# Designing a minibinder for a putative pre-16S rRNA nuclease

The target is a putative pre-16S rRNA nuclease from Poribacteria bacterium.

Target sequence: MVMMGLDVGDVRIGVAFTDKLLFAAHPYGVIERGEDEAAIEEISRLAQEKGVSRIVVGIPYTLRGEIGVQGDKVRRFIELLKRRVEVPVIEWDERMTTAAADRLLRALEMPGRKRRRLLDQLSAALILQSYLDMLKNRGELDV

Starting binder: SREAMNEARFQVRVLVSVGIFELEELDPKKPGQRAFLESALARLKGVAYSSDFDEAKKVVDQIVAELKQLQREEAAEAAQ

The two are predicted to dock like this:
Amino acid sequence: MVMMGLDVGDVRIGVAFTDKLLFAAHPYGVIERGEDEAAIEEISRLAQEKGVSRIVVGIPYTLRGEIGVQGDKVRRFIELLKRRVEVPVIEWDERMTTAAADRLLRALEMPGRKRRRLLDQLSAALILQSYLDMLKNRGELDV
Amino acid sequence: SREAMNEARFQVRVLVSVGIFELEELDPKKPGQRAFLESALARLKGVAYSSDFDEAKKVVDQIVAELKQLQREEAAEAAQ
Repeated sequence: MVMMGLDVGDVRIGVAFTDKLLFAAHPYGVIERGEDEAAIEEISRLAQEKGVSRIVVGIPYTLRGEIGVQGDKVRRFIELLKRRVEVPVIEWDERMTTAAADRLLRALEMPGRKRRRLLDQLSAALILQSYLDMLKNRGELDV
Repeated sequence: SREAMNEARFQVRVLVSVGIFELEELDPKKPGQRAFLESALARLKGVAYSSDFDEAKKVVDQIVAELKQLQREEAAEAAQ
């Protein structure tokens, strides 16, 4: 079983996969978003190629826990994605993982531009890992 | 505790991703850089699932230091 994680940005979409044993999520790469139809076709192709059973998409909630303008954009993308893929698409709260990663990278003194590039590549993996951790904590993954 | 272990695992994953990110400038068509890349990736895989932040940080710091040394040596050779 392999899961895919997505961080849907305005320009680029971060992609991550789990290993087959669901131990950890790993960054895979970035898709240039361009037109949504082409991006969604590429996501569908990767999901089929990797044998993906679920797609987890980060939702950028506001600090107050509400869906804002950016969250609405992501949900519209998810609606289109659900029409093209045959696997469940899971919405997942990304607030805590991205902020925690940014704080750690700042503590490691990574330069701001480099830090931003890394966060863009890493965010999908962090989203997916947070989802895996939730499943493990609830005992919903087999050993 | 489980919360502390999950936090450490999260931080280790960020560190491993830093290591991988630093390696992206290597050219795998160059034999010396390919050999280093393969060795560095194996070491990163060795700590990728760990909850031991200090161990993972030592591995990543070592890889980054070795990468910088490789780059200095190549710059010096190009200048000859």

Nothing here is measured: every structure and every effect on binding is a computer prediction.

## Binder helix 1 and the loop at position 49

With the starting binder as the baseline, does mutating its Arg13 to His, Phe21 to Leu, Glu22 to Ile and Phe53 to Val damage binding?

Result: It does; predicted binding suffers. Positions 13 and 22 lose their salt bridges to target Asp133 and Lys114, and Val53, on helix 3, lets go of target Leu104. The pose shifts, with Leu21 trading target Lys114 and Arg117 for Pro27 and Leu122. Any of these changes could contribute, and the baseline stays.

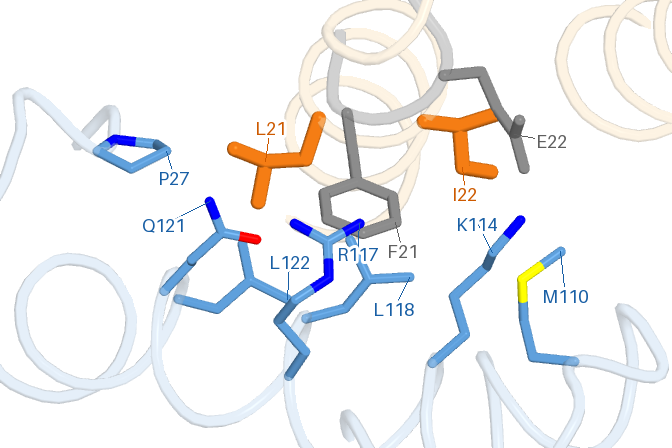
Phe21 to Leu and Glu22 to Ile near target Lys114, Arg117 and Leu118, with old side chains gray, new ones orange and target residues blue. Each close-up shows one of several predicted models, with close polar atoms joined by dashes; the text goes by what most predictions agree on, which may be fewer bonds.

Would a mutant with Phe10 to Val, Glu24 to Leu and Tyr49 to Ile bind better or worse?

Result: Far worse, by prediction, and it has no reliable pose. In the baseline, Phe10 rests against target Thr97, Ala100, Ala101 and Leu126, a largely nonpolar patch that valine may be too small to cover.

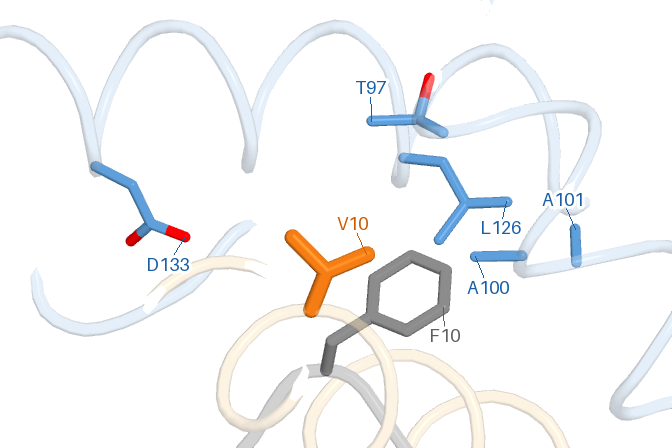
Phe10 to Val, with target Thr97, Ala100, Ala101 and Leu126.

How is binding affected by Arg13 to Ser, Glu24 to Trp and Tyr49 to Thr?

Result: Very negatively in the model, which cannot place the mutant with confidence. The baseline's Tyr49 lies against target Phe23, Ala24 and His26 and hydrogen-bonds to the histidine. Threonine probably lacks that reach, and the other mutations remove charged partners for target Asp133 and Arg117.

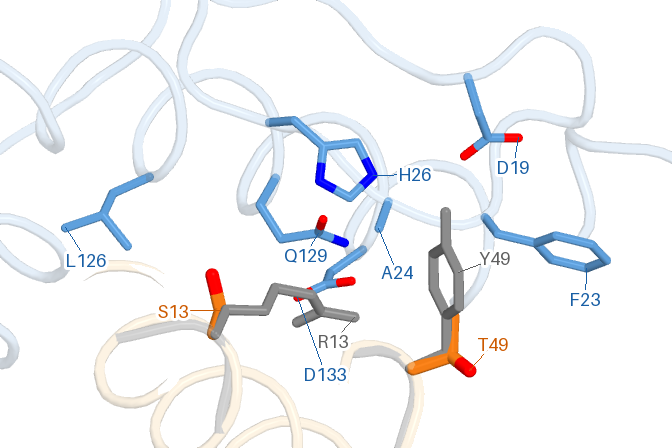
Tyr49 to Thr and Arg13 to Ser, overlaid on the baseline pose near target Phe23, His26 and Asp133.

Do Phe21 to Tyr, Glu22 to Ser and Tyr49 to Ile damage binding?

Result: They do; predicted binding suffers badly, and the pose is uncertain. Phe21 normally nestles among target Lys114, Arg117, Leu118 and Gln121. Tyrosine adds a hydroxyl that may be unwelcome there, while Ser22 has no charge to offer target Lys114.

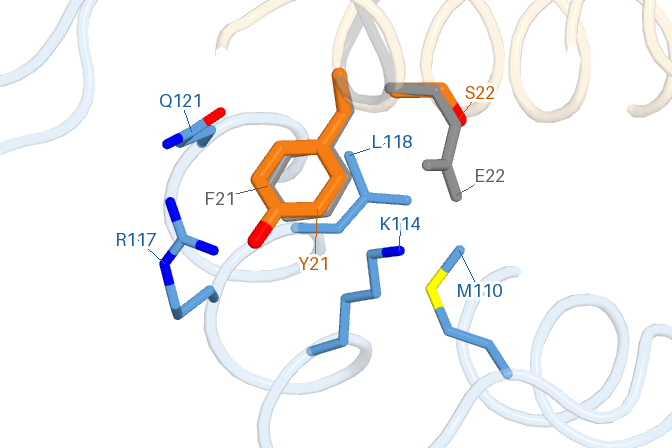
Phe21 to Tyr and Glu22 to Ser, overlaid on the baseline pose beside target Lys114, Arg117 and Leu118.

Would a mutant carrying Val14 to Ile, Ser17 to Ala, Phe21 to Tyr and Tyr49 to Glu bind the target better or worse than the baseline?

Result: Far worse is the prediction, without a dependable pose. The first two mutations are mild: position 14 faces target Leu104 and Leu105, and position 17 faces target Leu122. Altering the aromatic side chains at 21 and 49 seems the likelier cost, though neither is tested alone.

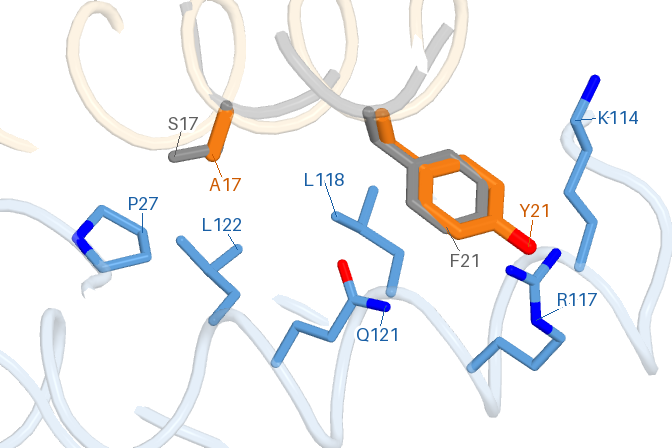
Phe21 to Tyr and Ser17 to Ala, overlaid on the baseline pose near target Leu118, Gln121 and Leu122.

How is binding affected by Phe21 to Met, Glu24 to Gly and Tyr49 to Arg?

Result: Negatively, according to the model, and the placement is unsure. Methionine is nonpolar but lacks the flat face of Phe21. Glycine removes the salt bridge to target Arg117 and tends to loosen helices, so either mutation could add to the loss of Tyr49.

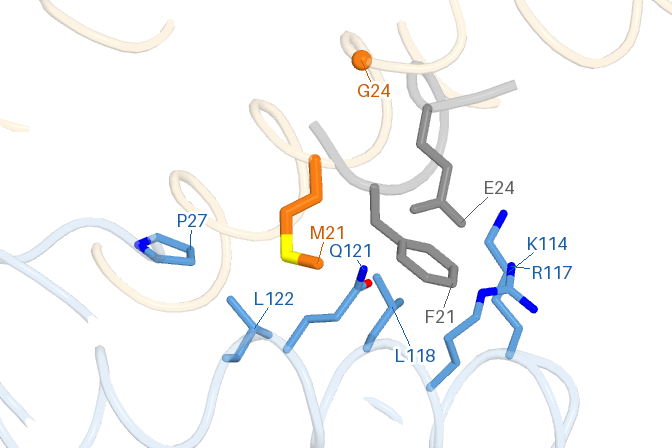
Phe21 to Met and Glu24 to Gly, with target Arg117, Leu118 and Gln121.

Do Phe10 to Leu, Arg13 to Glu, Glu22 to Lys and Tyr49 to Glu harm binding?

Result: They do, severely, in a prediction that yields no trustworthy pose. In the baseline arrangement, Glu13 would face target Asp133 and Lys22 would face target Lys114. Attraction plausibly turns into repulsion at both sites, just as two aromatic rings disappear.

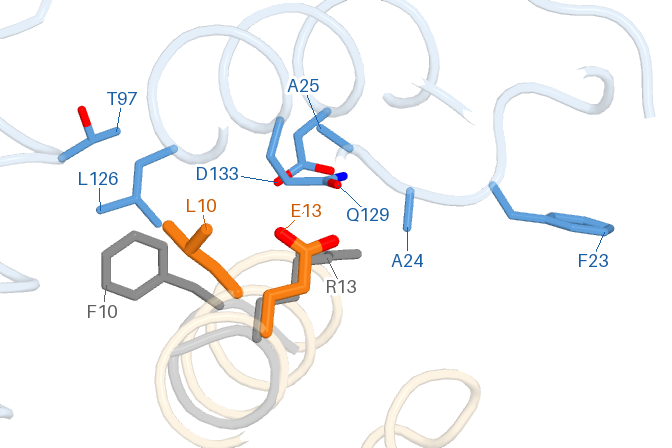
Phe10 to Leu and Arg13 to Glu, overlaid on the baseline pose near target Thr97, Leu126 and Asp133.

## Along the face of helix 1

Would a mutant with Arg2 to Lys, Arg13 to Glu, Phe21 to Leu and Glu24 to Phe bind better or worse?

Result: It is predicted to bind far worse, with its position unresolved. Arg2 only grazes target Asn137, so that conservative mutation is a weak suspect. The others shrink the side chain against target Leu118 and remove the pairings with target Asp133 and Arg117.

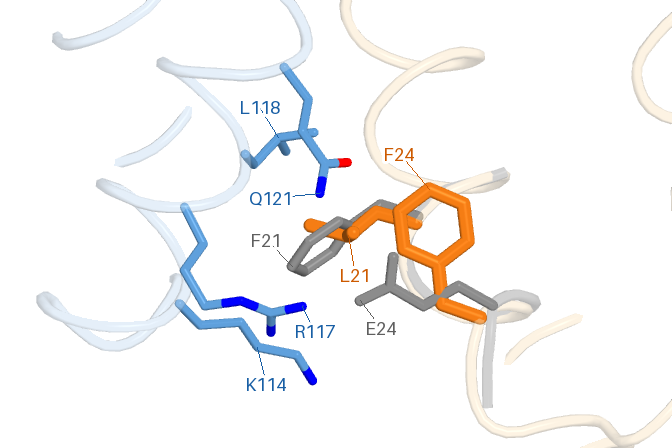
Phe21 to Leu and Glu24 to Phe, overlaid on the baseline pose beside target Arg117 and Leu118.

How is binding affected by Arg13 to Tyr, Val14 to Ile, Ser17 to Asp and Glu24 to Tyr?

Result: The computed effect is strongly negative, and no convincing pose emerges. Ser17 touches target Leu122, where aspartate would hold a charge close to both the binder backbone and a nonpolar surface. That may be costly, as may replacing two salt-bridging residues with bulky rings.

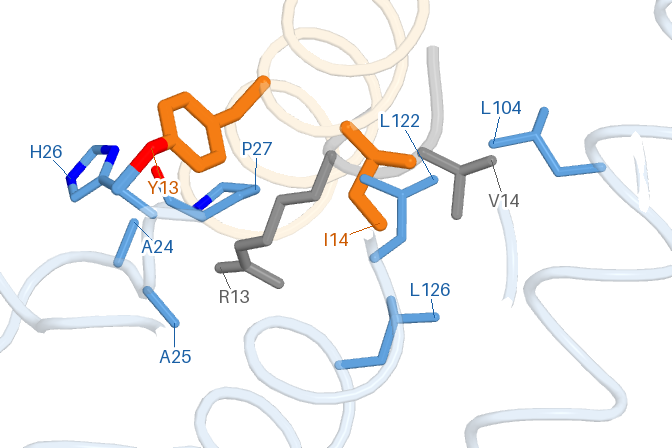
Val14 to Ile and Arg13 to Tyr, with target Ala24, Leu104 and Leu126.

Do Phe10 to Gln, Glu22 to Gln and Phe53 to Tyr damage binding?

Result: They do; expected binding falls sharply, and the model cannot settle the complex. Gln10 offers a polar amide to the patch around target Ala101 and Leu126, probably a poor match. Gln22 is uncharged, and Tyr53 adds a hydroxyl to a ring that meets target Leu104.

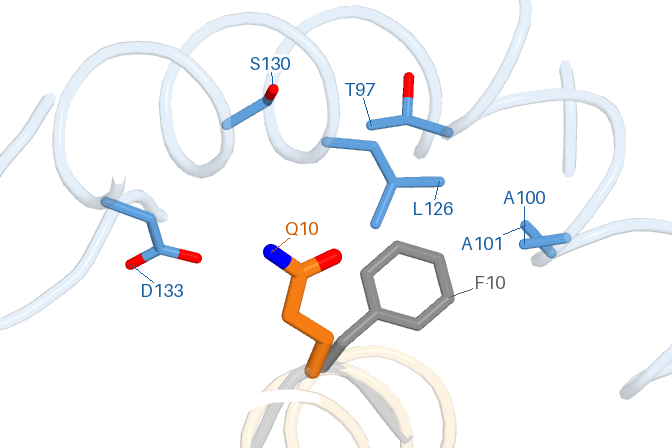
Phe10 to Gln, overlaid on the baseline pose near target Ala100, Ala101 and Leu126.

With Phe10 to Trp, Glu22 to Leu and Phe53 to Trp, would the mutant bind more or less tightly than the baseline?

Result: Far less tightly in the prediction, with the docking in doubt. Tryptophan keeps both positions aromatic but may crowd the target near Ala101 and Leu104. Leu22 also gives up the bridge to target Lys114, so size is only one candidate explanation.

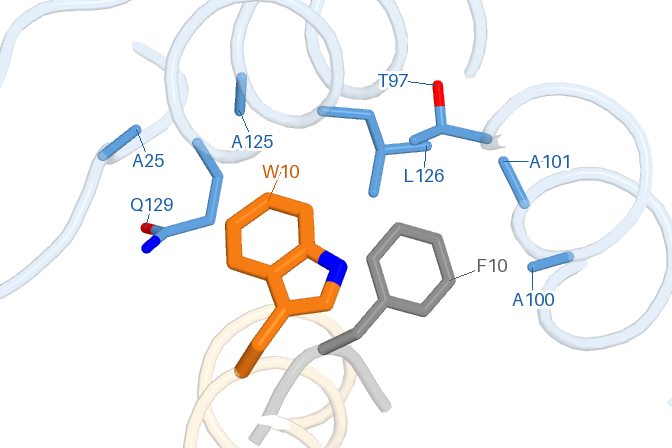
Phe10 to Trp, with target Thr97, Ala101, Leu126 and Gln129.

How is binding affected by Arg2 to Lys, Phe21 to Trp, Glu22 to Gln and Glu24 to Tyr?

Result: Very negatively, the model says, offering no firm pose. Trp21 may be too broad for the space beside target Leu118. The mutant also loses both acidic partners of target Lys114 and Arg117.

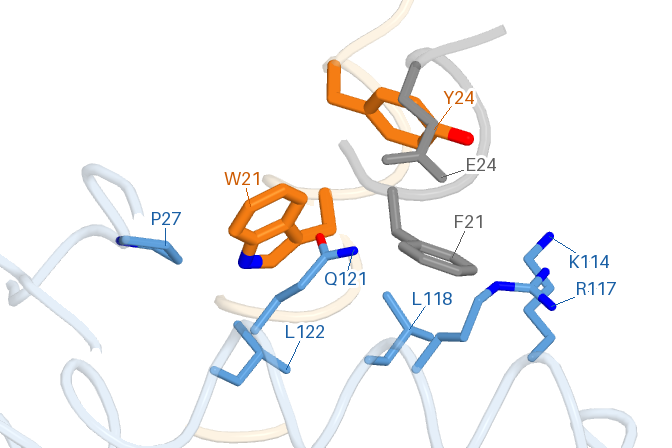
Phe21 to Trp and Glu24 to Tyr, with target Lys114, Arg117 and Leu118.

Do Asn6 to Thr, Val18 to Ile, Glu22 to Ala and Glu24 to Asp damage binding?

Result: They do; modelled binding suffers greatly, and the pose is unreliable. In the baseline, Asn6 hydrogen-bonds to target Asn137 and Val18 touches target Met110 and Leu118. Every aromatic residue survives, so the loss may come from shortened polar side chains, crowding at 18, or both.

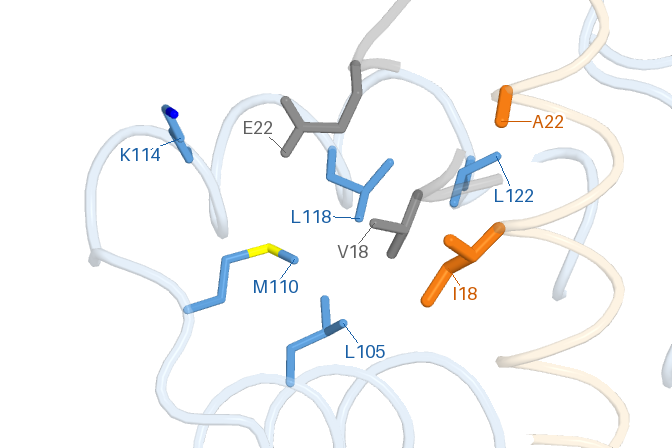
Val18 to Ile and Glu22 to Ala, with target Met110, Lys114 and Leu118.

## Helix 3 and its neighbors

Would a mutant with Lys30 to Glu, Gln69 to Asn and Gln71 to Tyr bind better or worse?

Result: Far better, by prediction. Gln71 has no lasting contact with the target, whereas Tyr71 lies against target Leu108, Glu109, Met110 and Pro111. A broad ring suits this partly nonpolar stretch where a helix gives way to a loop. Positions 30 and 69 make no stable contact before or after, so Tyr71 is the likeliest contributor, although it is not isolated.

Elsewhere, binder Glu25 takes over from Glu24 in bridging to target Arg117, and Leu15 reaches target Leu104. Tyr49 gains a hydrogen bond to the backbone of target Phe23 but leaves target Ala24, and Phe10 leaves target Leu126. This mutant becomes the baseline, with all three mutations carried forward.

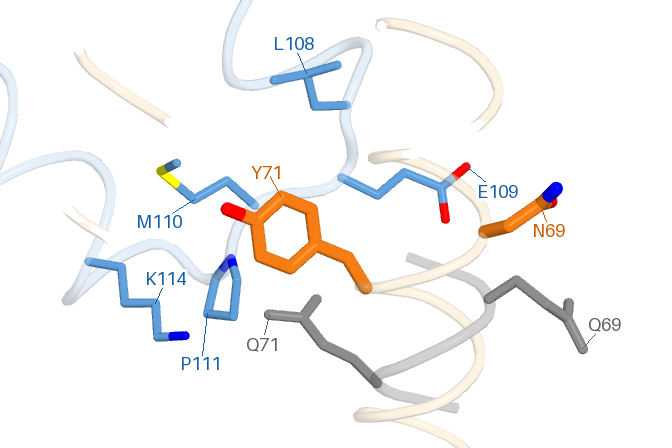
Gln71 to Tyr and Gln69 to Asn, with the old binder overlaid on the new pose near target Leu108, Glu109, Met110 and Pro111.

How is binding affected by Leu15 to Pro, Lys68 to Arg and Arg72 to Leu?

Result: Very negatively in the prediction, which finds no credible pose. Leu15 meets target Leu104 and Leu108 from within helix 1, which proline is likely to distort. Lys68 and Arg72 both form salt bridges with target Glu109, and Leu72 cannot keep its share of that pairing.

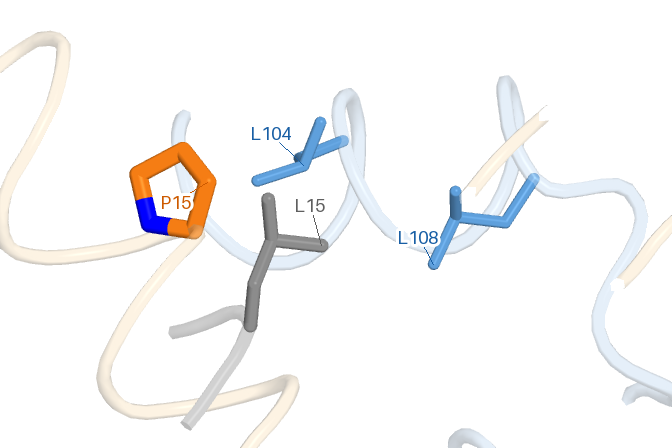
Leu15 to Pro, overlaid on the baseline pose beside target Leu104 and Leu108.

Do Leu15 to Phe, Phe21 to His, Lys68 to Ile and Glu74 to Ile damage binding?

Result: They do; computed binding drops steeply, leaving the placement uncertain. The isoleucines remove charges that pair with target Glu109 and Lys114. Phe15 may also crowd the target's leucines, while His21 brings a more polar ring to target Leu118.

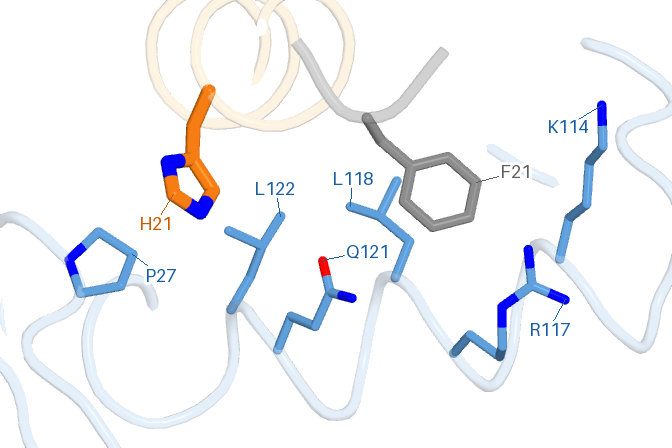
Phe21 to His, overlaid on the baseline pose near target Arg117, Leu118 and Gln121.

## The middle of helix 1 and nearby positions

Would a mutant carrying Arg13 to Val, Val14 to Ile, Ser17 to Glu and Ala65 to Glu bind the target better or worse than the baseline?

Result: Better than the baseline, the model predicts. Ile14 keeps target Leu104 and adds Ala101, while Glu17 keeps target Leu122 and adds Pro27, so the longer side chains seem to fill more of the interface. Val13 merely brushes the target. It gives up the bridge to target Asp133 but also removes a positive charge near target Lys136, which may offset the loss. Glu65 makes no lasting contact.

Binder Arg9 and Val18 gain contacts with target Phe23 and Leu108, respectively, while Tyr49 loses its hydrogen bond to the target backbone. No single mutation can claim the gain, and all four pass into the new baseline.

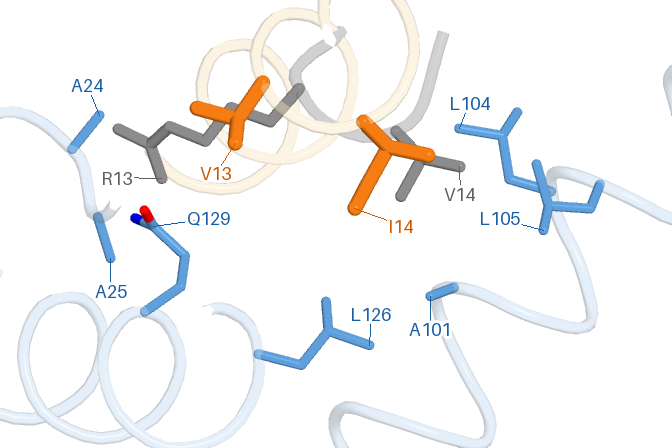
Val14 to Ile and Arg13 to Val, with target Ala24, Ala101, Leu104 and Gln129.

How is binding affected by Arg9 to Glu, Glu17 to Asp, Ala48 to Leu and Lys68 to Leu?

Result: The predicted effect is strongly negative, with no secure pose. Aspartate may be too short to lie along target Pro27 and Leu122 while keeping its charge exposed. Glu9 would remove a like-charge pairing with target Lys136, but it alters a contact with target Phe23, which Ala48 also skims. Leu68 drops the charge beside target Glu109. The baseline stays.

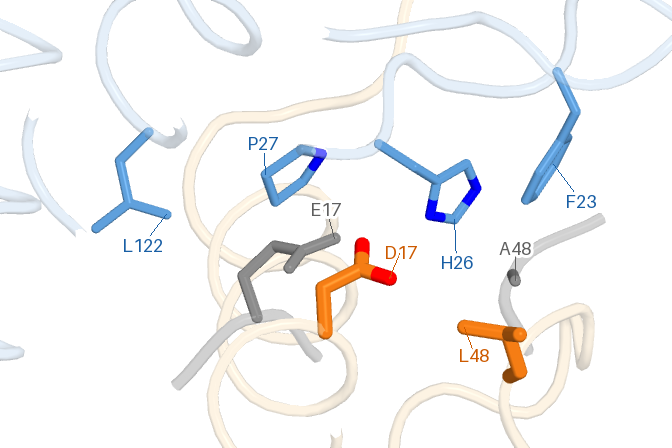
Glu17 to Asp and Ala48 to Leu, with target Phe23, His26, Pro27 and Leu122.

## What this target wants

The best design carries Arg13 to Val, Val14 to Ile, Ser17 to Glu, Lys30 to Glu, Ala65 to Glu, Gln69 to Asn and Gln71 to Tyr. It is predicted to bind far better than the starting binder, with a confidently modelled interface.

Final binder: SREAMNEARFQVVILVEVGIFELEELDPKEPGQRAFLESALARLKGVAYSSDFDEAKKVVDQIVEELKNLYREEAAEAAQ

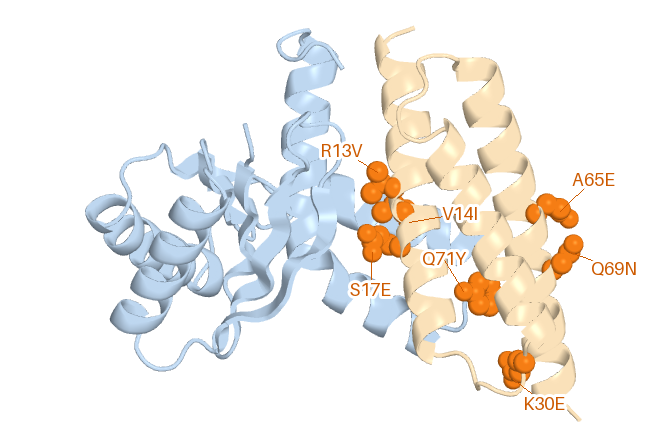
The whole final complex, with the target pale blue, the binder pale orange and side chains that differ from the start shown as orange spheres.

The predictions favor a largely nonpolar face on binder helix 1. Phe10 covers the target around Ala101, Phe21 sits by target Leu118, and Ile14, Leu15 and Val18 line the surface between them. Position 17 accommodates a long glutamate, and position 13 can do without its salt bridge. Beyond that helix, they favor Tyr49 against target Phe23 and Tyr71 against target Leu108 through Pro111, with binder Val64 and Leu67 also meeting Leu108.

Around these, the predictions favor complementary charges: binder Glu22 and Glu74 for target Lys114, Glu25 for target Arg117, and Lys68 and Arg72 near target Glu109. Binder Asn6 adds a hydrogen bond to target Asn137.

They disfavor replacing binder Phe10, Phe21, Glu22 or Tyr49, putting aspartate at 17 or proline at 15, and stripping the charges from helix 3. Because every mutant combines several mutations, these cautions rest on combinations and do not establish the cost of any one alone.